# Substitutions in a nanobody against an Actinoplanes cellulose binding domain-containing protein

The target was a cellulose binding domain-containing protein from Actinoplanes.

Target sequence: MSLVPSPSPSPSLSLSPTETRSFESTAATPSRTTRPPARNVTGQYRVLESYGDSFIGEVLLTNTTGAPQSWRVTVVVPASVTGLRTSWLESLPQPRHSVSGRTHTWTSTVDLAARSTGQLRFHFEHDGGAVSPSSCTVDGASCR

Starting nanobody, numbered sequentially along the chain: EVQLVESGGGLVQAGGSLRLSCVASGIDISLEPMAWYRQPPGNERDWVATIYLRLIDYADSVKGRFTVSRDNAKNTLYLQMNSLEPEDTATYYCWDFYYQIWGQGTLVTVSS

Co-folded model of the target and the binder:
């Protein structure tokens, strides 16, 4: 079974329409006690180092599920970012990288193991302006 | 052609020290993230440390005992291993993340 340790079952929001008792109900589900669904792979962004005209950022990938998971990271950089020097995934098989305009995408080539993490790192050049990404997602969900 | 050649391995008593070298050719190691890995006998290859510019990370099992460094003029990556333990016995490899290549490895044996 999954070794997902911390994410214990959690309560869910429940809305109960207790007013109506009428029955001939359809397959409606008036209330439920559910945990939020586990995300496949989530990301957390931070800047690791700054060098004046460049910086190294990281998306910390987390797979809290009990199965290996593929992933795709998308980072849209601000216009002040002028290029990518290099990128790498720490200690794991390297992803495939592509770029279109200011949108950088890394796609897993080997699934991220169950209940594990990955450190995707990238070294961007910039002209002295903003270095925060305009957008960072993992499988479409915003990085934290 | 890109080549990585490790050296400096050998037999050492527990508590001792060794410095491994990885001489690179065909690439400039100052421009790329580089790593040390090790493969204990009969086991999978384990990450040891990564260096890129001022960014340096270590596996928990070696933190405080091992130090990675490089000499850009000699295009050489080093791994200084102190306070060696028998569990450090392995073949040590250097690795280039961009070209995804290994060296041939250098054997370190730590006797108790």
């Amino acid at each position: 079974m999954s070794l997902v340790p911390s994410p214990s079952p959690s309560p869910s929001l429940s809305l109960s329409p207790t007013e109506t008792r009428s029955f001939e109900s359809t397959a409606a589900t008036p209330s439920r006690t559910t945990r939020p669904p586990a995300r496949n792979v989530t990301g957390q962004y931070r800047v690791l180092e700054s060098y004046g005209d460049s910086f190294i950022g990281e998306v910390l990938l987390t797979n809290t599920t009990g199965a290996p998971q593929s992933w795709r990271v998308t980072v849209v950089v601000p216009a002040s970012v002028t290029g990518l020097r290099t990128s790498w995934l720490e200690s794991l098989p390297q992803p495939r990288h592509s770029v279109s305009g200011r949108t950088h995408t890394w796609t897993s080539t080997v699934d991220l193991a169950a209940r594990s993490t990955g450190q995707l790192r990238f070294h961007f050049e910039h002209d002295g302006g903003a270095v925060s990404p305009s957008s960072c997602t993992v499988d479409g969900a915003s990085c934290r | 052609e890109v080549q990585l050649v490790e050296s400096g391995g050998g037999l050492v008593q527990a508590g001792g020290s060794l410095r491994l070298s990885c001489v690179a050719s065909g690439i400039d190691i100052s421009l790329e993230p580089m790593a040390w890995y090790r493969q204990p006998p009969g086991n999978e290859r384990d990450w040891v440390a990564t260096i890129y510019l001022r960014l340096i990370d270590y596996a928990d099992s070696v933190k405080g005992r091992f130090t990675v460094s490089r000499d850009n003029a000699k295009n050489t990556l080093y791994l200084q291993m102190n306070s060696l333990e028998p569990e450090d016995t392995a073949t040590y490899y250097c690795w280039d993340f961009y070209y995804q290549i290994w060296g041939q490895g250098t054997l370190v044996t730590v006797s108790s």

All the structures and binding effects described here were predicted by computation, and none was measured.

## Arg54Lys

Arg54Lys, in the nanobody's CDR2, came out behind the starting sequence in the prediction and was not kept. Arginine had formed a salt bridge with the target's Glu49, hydrogen-bonded to the backbone of Ser50 and rested against Tyr51. Lysine carried the same charge but made no lasting contact with the target, so a positive charge alone seemed insufficient to reproduce those interactions.

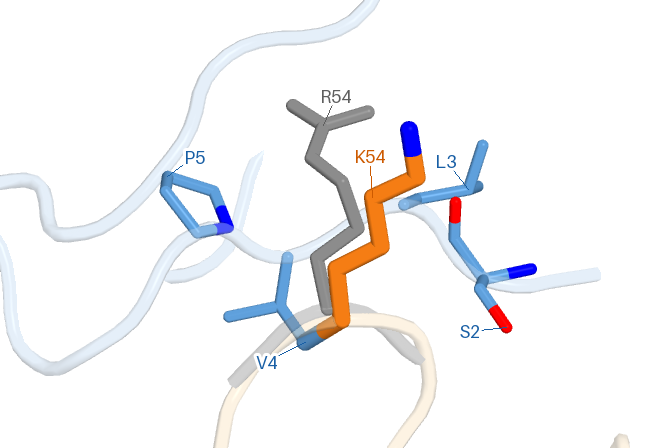
Arg54Lys, with the old side chain in gray, the new one in orange and the target's Ser2, Leu3, Val4 and Pro5 in blue. The close-ups each come from a single predicted structure, whose polar contacts are dashed; only those that persist from model to model count as bonds in the text.

## Pro33Ala and Leu55Phe

Combining Pro33Ala in CDR1 with Leu55Phe in CDR2 produced a large predicted loss. Proline had lain against the target's Thr86 and Trp88, while leucine had fitted among Leu48, Glu49, Ile56, Trp88 and Arg121. The variant could not be placed reliably on the target. Both substitutions altered neighbours of Trp88, one shrinking and one growing, and either could have spoiled the fit.

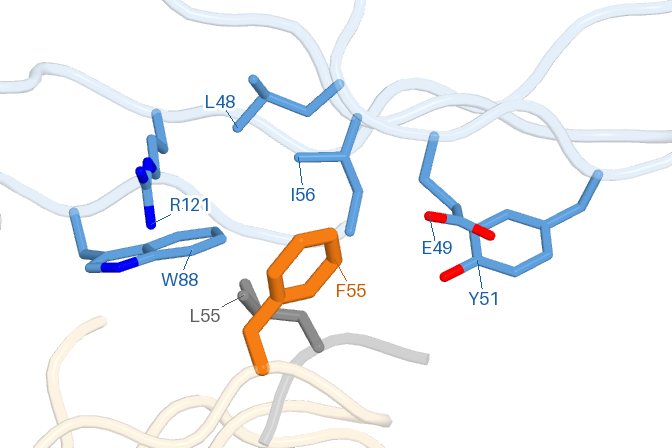
Leu55Phe with the target's Leu48, Glu49, Tyr51, Ile56, Trp88 and Arg121.

## Tyr52Asn

Tyr52Asn, in CDR2, was predicted to be severely damaging. In the parent sequence, tyrosine covered the target's strand residues Ile56, Thr86, Trp88 and His123, and hydrogen-bonded to that histidine. With asparagine, no convincing binding arrangement emerged. An amide can make hydrogen bonds, but it probably lacked the reach and broad surface of the phenol ring.

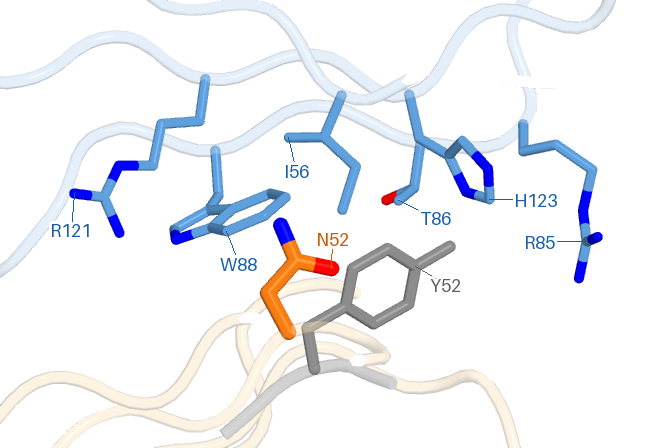
Tyr52Asn laid onto the parent's pose, with the target's Ile56, Thr86, Trp88 and His123.

## Tyr52Lys

With Tyr52Lys, the nanobody was far less likely to bind, by the model. Its position on the target became uncertain, leaving no new contacts to interpret. Lysine is long enough to reach across this patch, but a flexible chain ending in a charge was presumably a poor replacement for a flat ring against the target's Ile56 and Trp88.

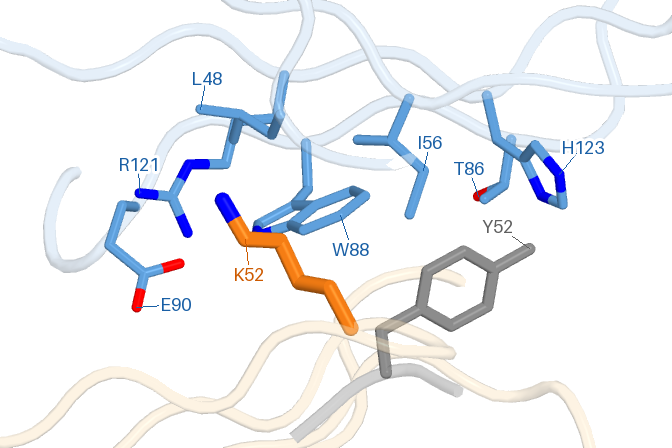
Tyr52Lys superimposed on the parent's pose, among target residues including Ile56, Trp88, Glu90 and His123.

## Tyr52Asp and Phe97Ile

The modelled interface deteriorated sharply when Tyr52Asp was paired with Phe97Ile in CDR3. Both original rings had touched the target's Trp88, and Phe97 had also met Gln94. No dependable complex was obtained without them. Burying a carboxylate in place of tyrosine would be costly, although its effect could not be separated from that of the isoleucine.

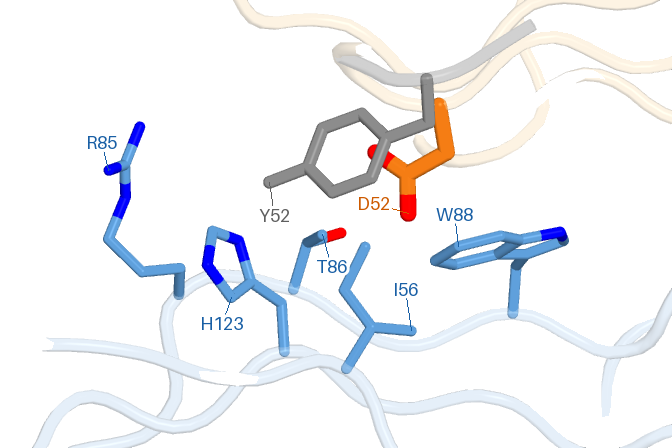
Tyr52Asp in the parent's pose, beside the target's Ile56, Arg85, Thr86, Trp88 and His123.

## Tyr52Leu

Tyr52Leu fell far behind the parent sequence in the prediction, again without a well-defined binding mode. Leucine preserved hydrophobic character, but offered neither an aromatic ring to the target's Trp88 nor a hydroxyl to His123. Hydrophobicity by itself therefore appeared inadequate here.

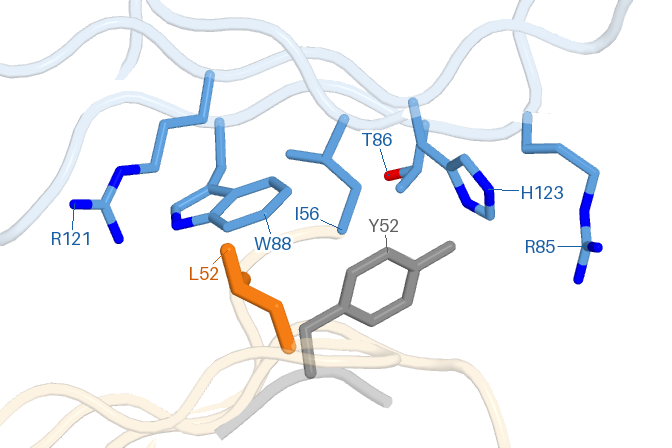
Tyr52Leu overlaid on the parent's pose, with the target's Ile56, Thr86, Trp88 and His123.

## Arg54Tyr and Gln100Ser

A large predicted loss followed Arg54Tyr in CDR2 together with Gln100Ser in CDR3. The pair removed the arginine that had engaged the target's Glu49, Ser50 and Tyr51, and shortened the side chain that had leaned on Gln94. The variant had no trustworthy placement, so it remained unclear whether the bulky ring, the short serine or both were responsible.

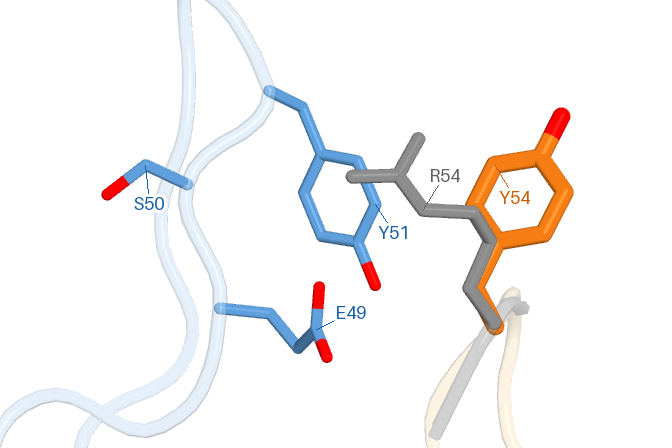
Arg54Tyr laid onto the parent's pose, next to the target's Glu49, Ser50 and Tyr51.

## Tyr52Arg

Tyr52Arg was also predicted to be highly damaging, and the starting sequence remained the parent. Arginine has a planar end that can stack on rings such as the target's Trp88, yet the model found no reliable way to seat this variant. As with the other replacements, the likely difficulty was matching both the shape of tyrosine and its hydrogen bond to His123.

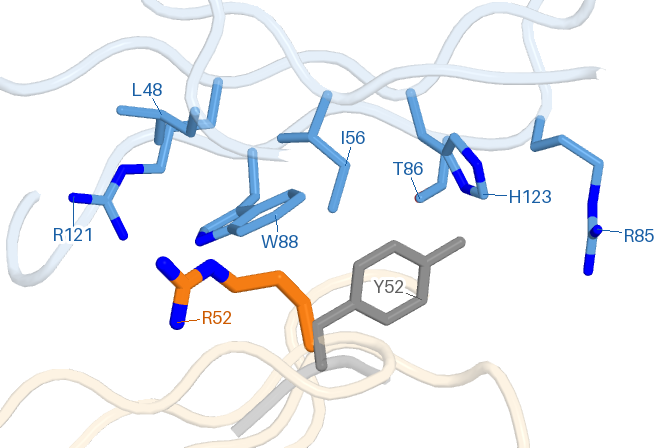
Tyr52Arg in the parent's pose, with the target's Ile56, Arg85, Trp88, Arg121 and His123.

## Thr50Leu and Phe97Tyr

Thr50Leu in CDR2 and Phe97Tyr in CDR3 together improved the modelled interface, and this variant became the parent sequence. Leucine gave up threonine's hydrogen bond to the target's Glu90, while still touching that residue and now reaching Trp88. Tyrosine retained phenylalanine's contacts with Trp88 and Gln94, came against Glu90, and added hydrogen bonds to Glu90 and the backbone of Ser91.

A hydroxyl that engaged this target loop without sacrificing ring packing was a plausible source of the gain. However, the nanobody also shifted, and this variant alone could not assign credit to either substitution.

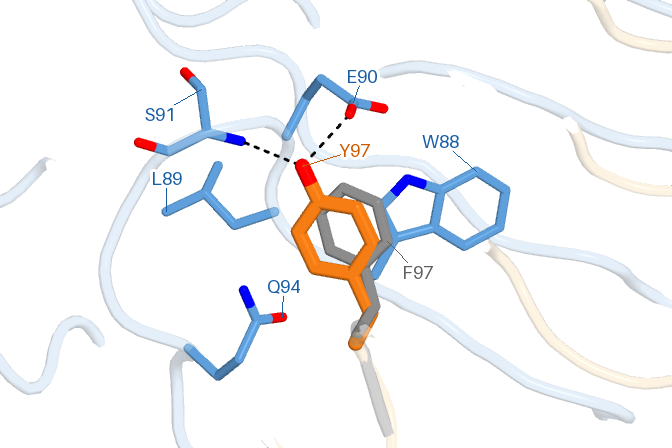
Phe97Tyr, with the old binder laid onto the new pose, near the target's Trp88, Glu90, Ser91 and Gln94.

## Asp57Ser

Asp57Ser, in CDR2, was predicted to be advantageous and was carried forward with Leu50 and Tyr97. Aspartate had made a salt bridge with the target's Arg121; serine instead hydrogen-bonded to Glu90 as the nanobody moved. In the starting complex, Asp57 had also lain close to the like charge of Glu90. A small neutral hydroxyl may have suited this mixed-charge surface better, since it can partner either residue and costs less to desolvate than a carboxylate.

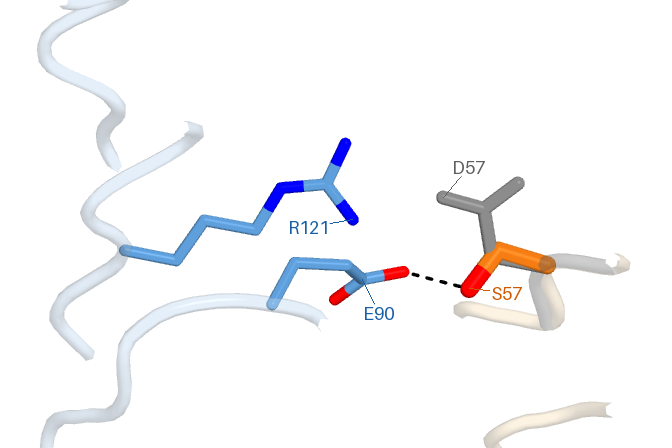
Asp57Ser, with the old binder superimposed on the new pose, beside the target's Glu90 and Arg121.

## Arg54Tyr and Leu55Asp

The adjacent CDR2 substitutions Arg54Tyr and Leu55Asp left the nanobody much less likely to bind, by the model. Arginine had contacted the target's Glu49, Ser50 and Tyr51, and leucine had nestled against Leu48, Glu49, Ile56 and Trp88. No credible arrangement replaced these contacts. Aspartate would have brought a negative charge onto a largely hydrophobic patch beside Glu49, though Tyr54, present in an earlier heavy loss, may also have contributed.

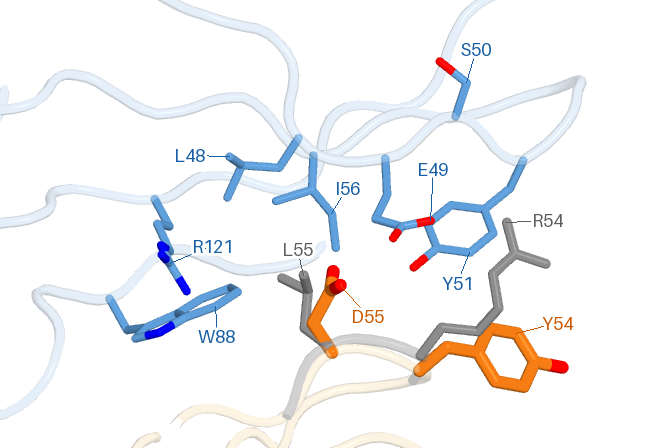
Arg54Tyr and Leu55Asp laid onto the parent's pose, with the target's Leu48, Glu49, Tyr51, Ile56 and Trp88.

## Leu50Phe and Leu55Phe

The variant carrying Leu50Phe and Leu55Phe came out far behind in the prediction. Phe50 touched the target's Trp88, as leucine had. Phe55 kept Leu48, Ile56 and Trp88 but exchanged Glu49 for Arg121.

The nanobody shifted, and although its Ser57 came to rest against Glu90, its Pro33 parted from Trp88, its framework Trp47 from Glu90 and its Tyr52 from Ile56. This suggested that one or both larger rings had been accommodated at the expense of the surrounding packing.

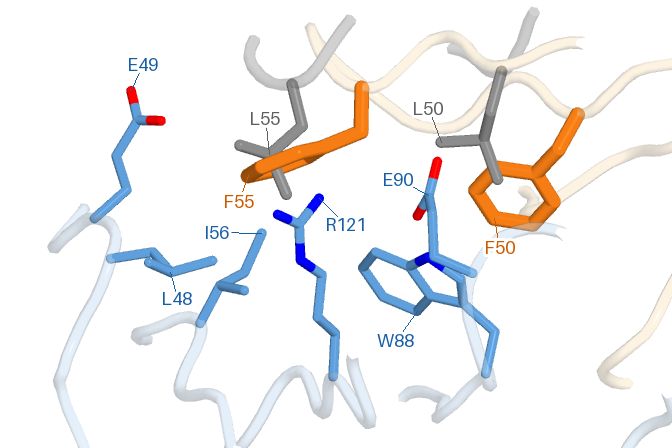
Leu50Phe and Leu55Phe with the target's Leu48, Glu49, Ile56, Trp88, Glu90 and Arg121.

## Leu50Thr

Leu50Thr, which restored the original residue, gave a predicted gain and established a new parent sequence that retained Ser57 and Tyr97. With another adjustment of the pose, leucine's contact with the target's Trp88 gave way to threonine's packing and hydrogen bond with Glu90. A small polar side chain apparently served better beside that carboxylate. The result also pointed to Phe97Tyr as the useful half of the earlier pair, although it was never tested alone.

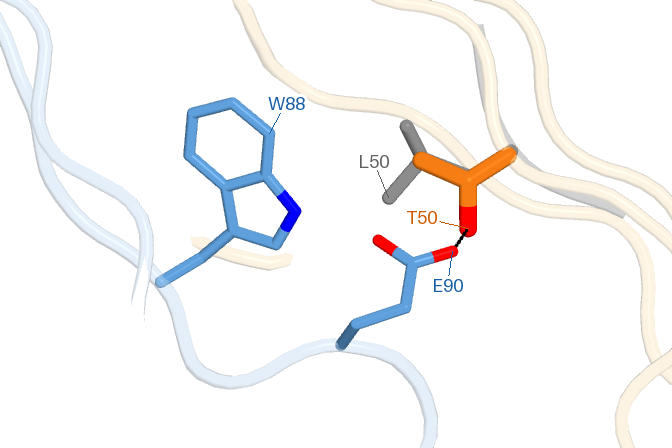
Leu50Thr beside the target's Trp88 and Glu90.

## Arg54Ser

Arg54Ser was predicted to be tolerated, finishing about level with the parent sequence, which kept its arginine. The salt bridge to the target's Glu49, the bond to the Ser50 backbone and the packing against Tyr51 were replaced by a hydrogen bond to Tyr51. The salt bridge thus seemed dispensable, and its absence could not by itself explain the lysine result. Serine may have fared better because it kept a hold on this strand, whereas lysine had none.

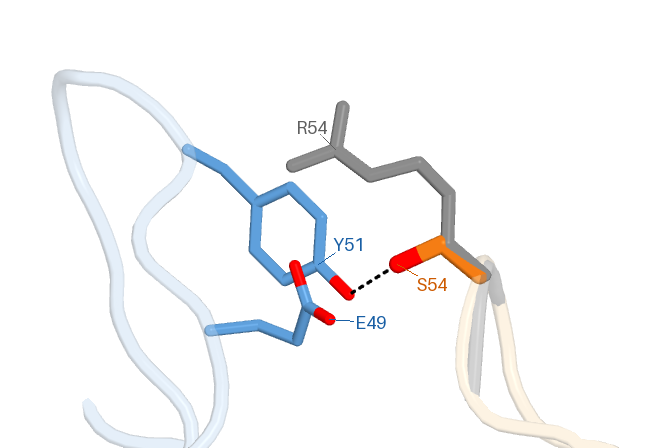
Arg54Ser, with the old binder overlaid on the new pose, next to the target's Glu49 and Tyr51.

## Thr50Leu and Leu55Met

With Thr50Leu and Leu55Met, the modelled interface deteriorated greatly, and neither was kept. Leu50 again traded the hydrogen bond to the target's Glu90 for contact with Trp88. Methionine stayed on Ile56 but left Leu48 and Trp88 for Glu49 and Arg121. In CDR3, Tyr97 lost its bond to the Ser91 backbone and Gln100 separated from Gln94. Leu50 had already compared unfavorably with threonine, and methionine's poorer coverage of the hydrophobic patch probably added to the cost.

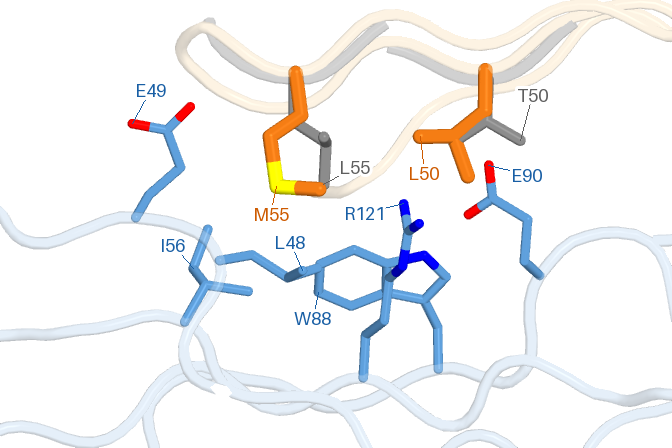
Thr50Leu and Leu55Met, with the old binder laid onto the new pose, among the target's Leu48, Glu49, Ile56, Trp88, Glu90 and Arg121.

## The final design and what the predictions favored

The best design differed from the start only by Asp57Ser and Phe97Tyr. It came out far ahead of the starting nanobody in the prediction, with a confidently modelled interface.

Final sequence: EVQLVESGGGLVQAGGSLRLSCVASGIDISLEPMAWYRQPPGNERDWVATIYLRLISYADSVKGRFTVSRDNAKNTLYLQMNSLEPEDTATYYCWDYYYQIWGQGTLVTVSS

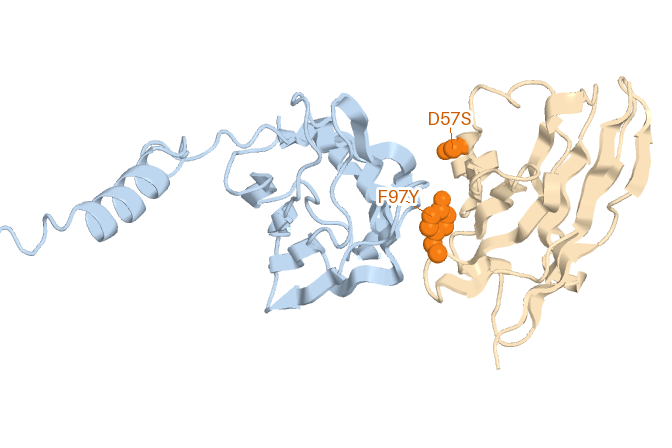
The whole final complex, with the target in pale blue, the nanobody in pale orange and its Ser57 and Tyr97 side chains as orange spheres.

The predictions favored a binder that surrounded the target's Trp88 with closely fitted side chains, here Pro33, Tyr52, Leu55 and Tyr97. Tyrosine at 52 was the clearest requirement, supplying both a ring and a hydrogen bond to His123. Leucine at 55 suited the patch formed by Leu48, Ile56 and Trp88, although its alternatives were only tried alongside other substitutions.

Around that core, the model preferred neutral hydroxyl groups on the binder: Thr50 for the target's Glu90, Tyr97 for the Ser91 backbone, and Ser57, which in the final complex bonded to Arg121. Position 54 accepted arginine or serine. The nanobody's Trp47, Leu53 and Gln100 completed the interface, but their individual importance was not tested.

The predictions argued against replacing Tyr52, placing lysine at 54 or keeping aspartate at 57. They also disfavored larger hydrophobic residues at 50 and, on the evidence of paired substitutions only, tyrosine at 54 and phenylalanine, methionine or aspartate at 55.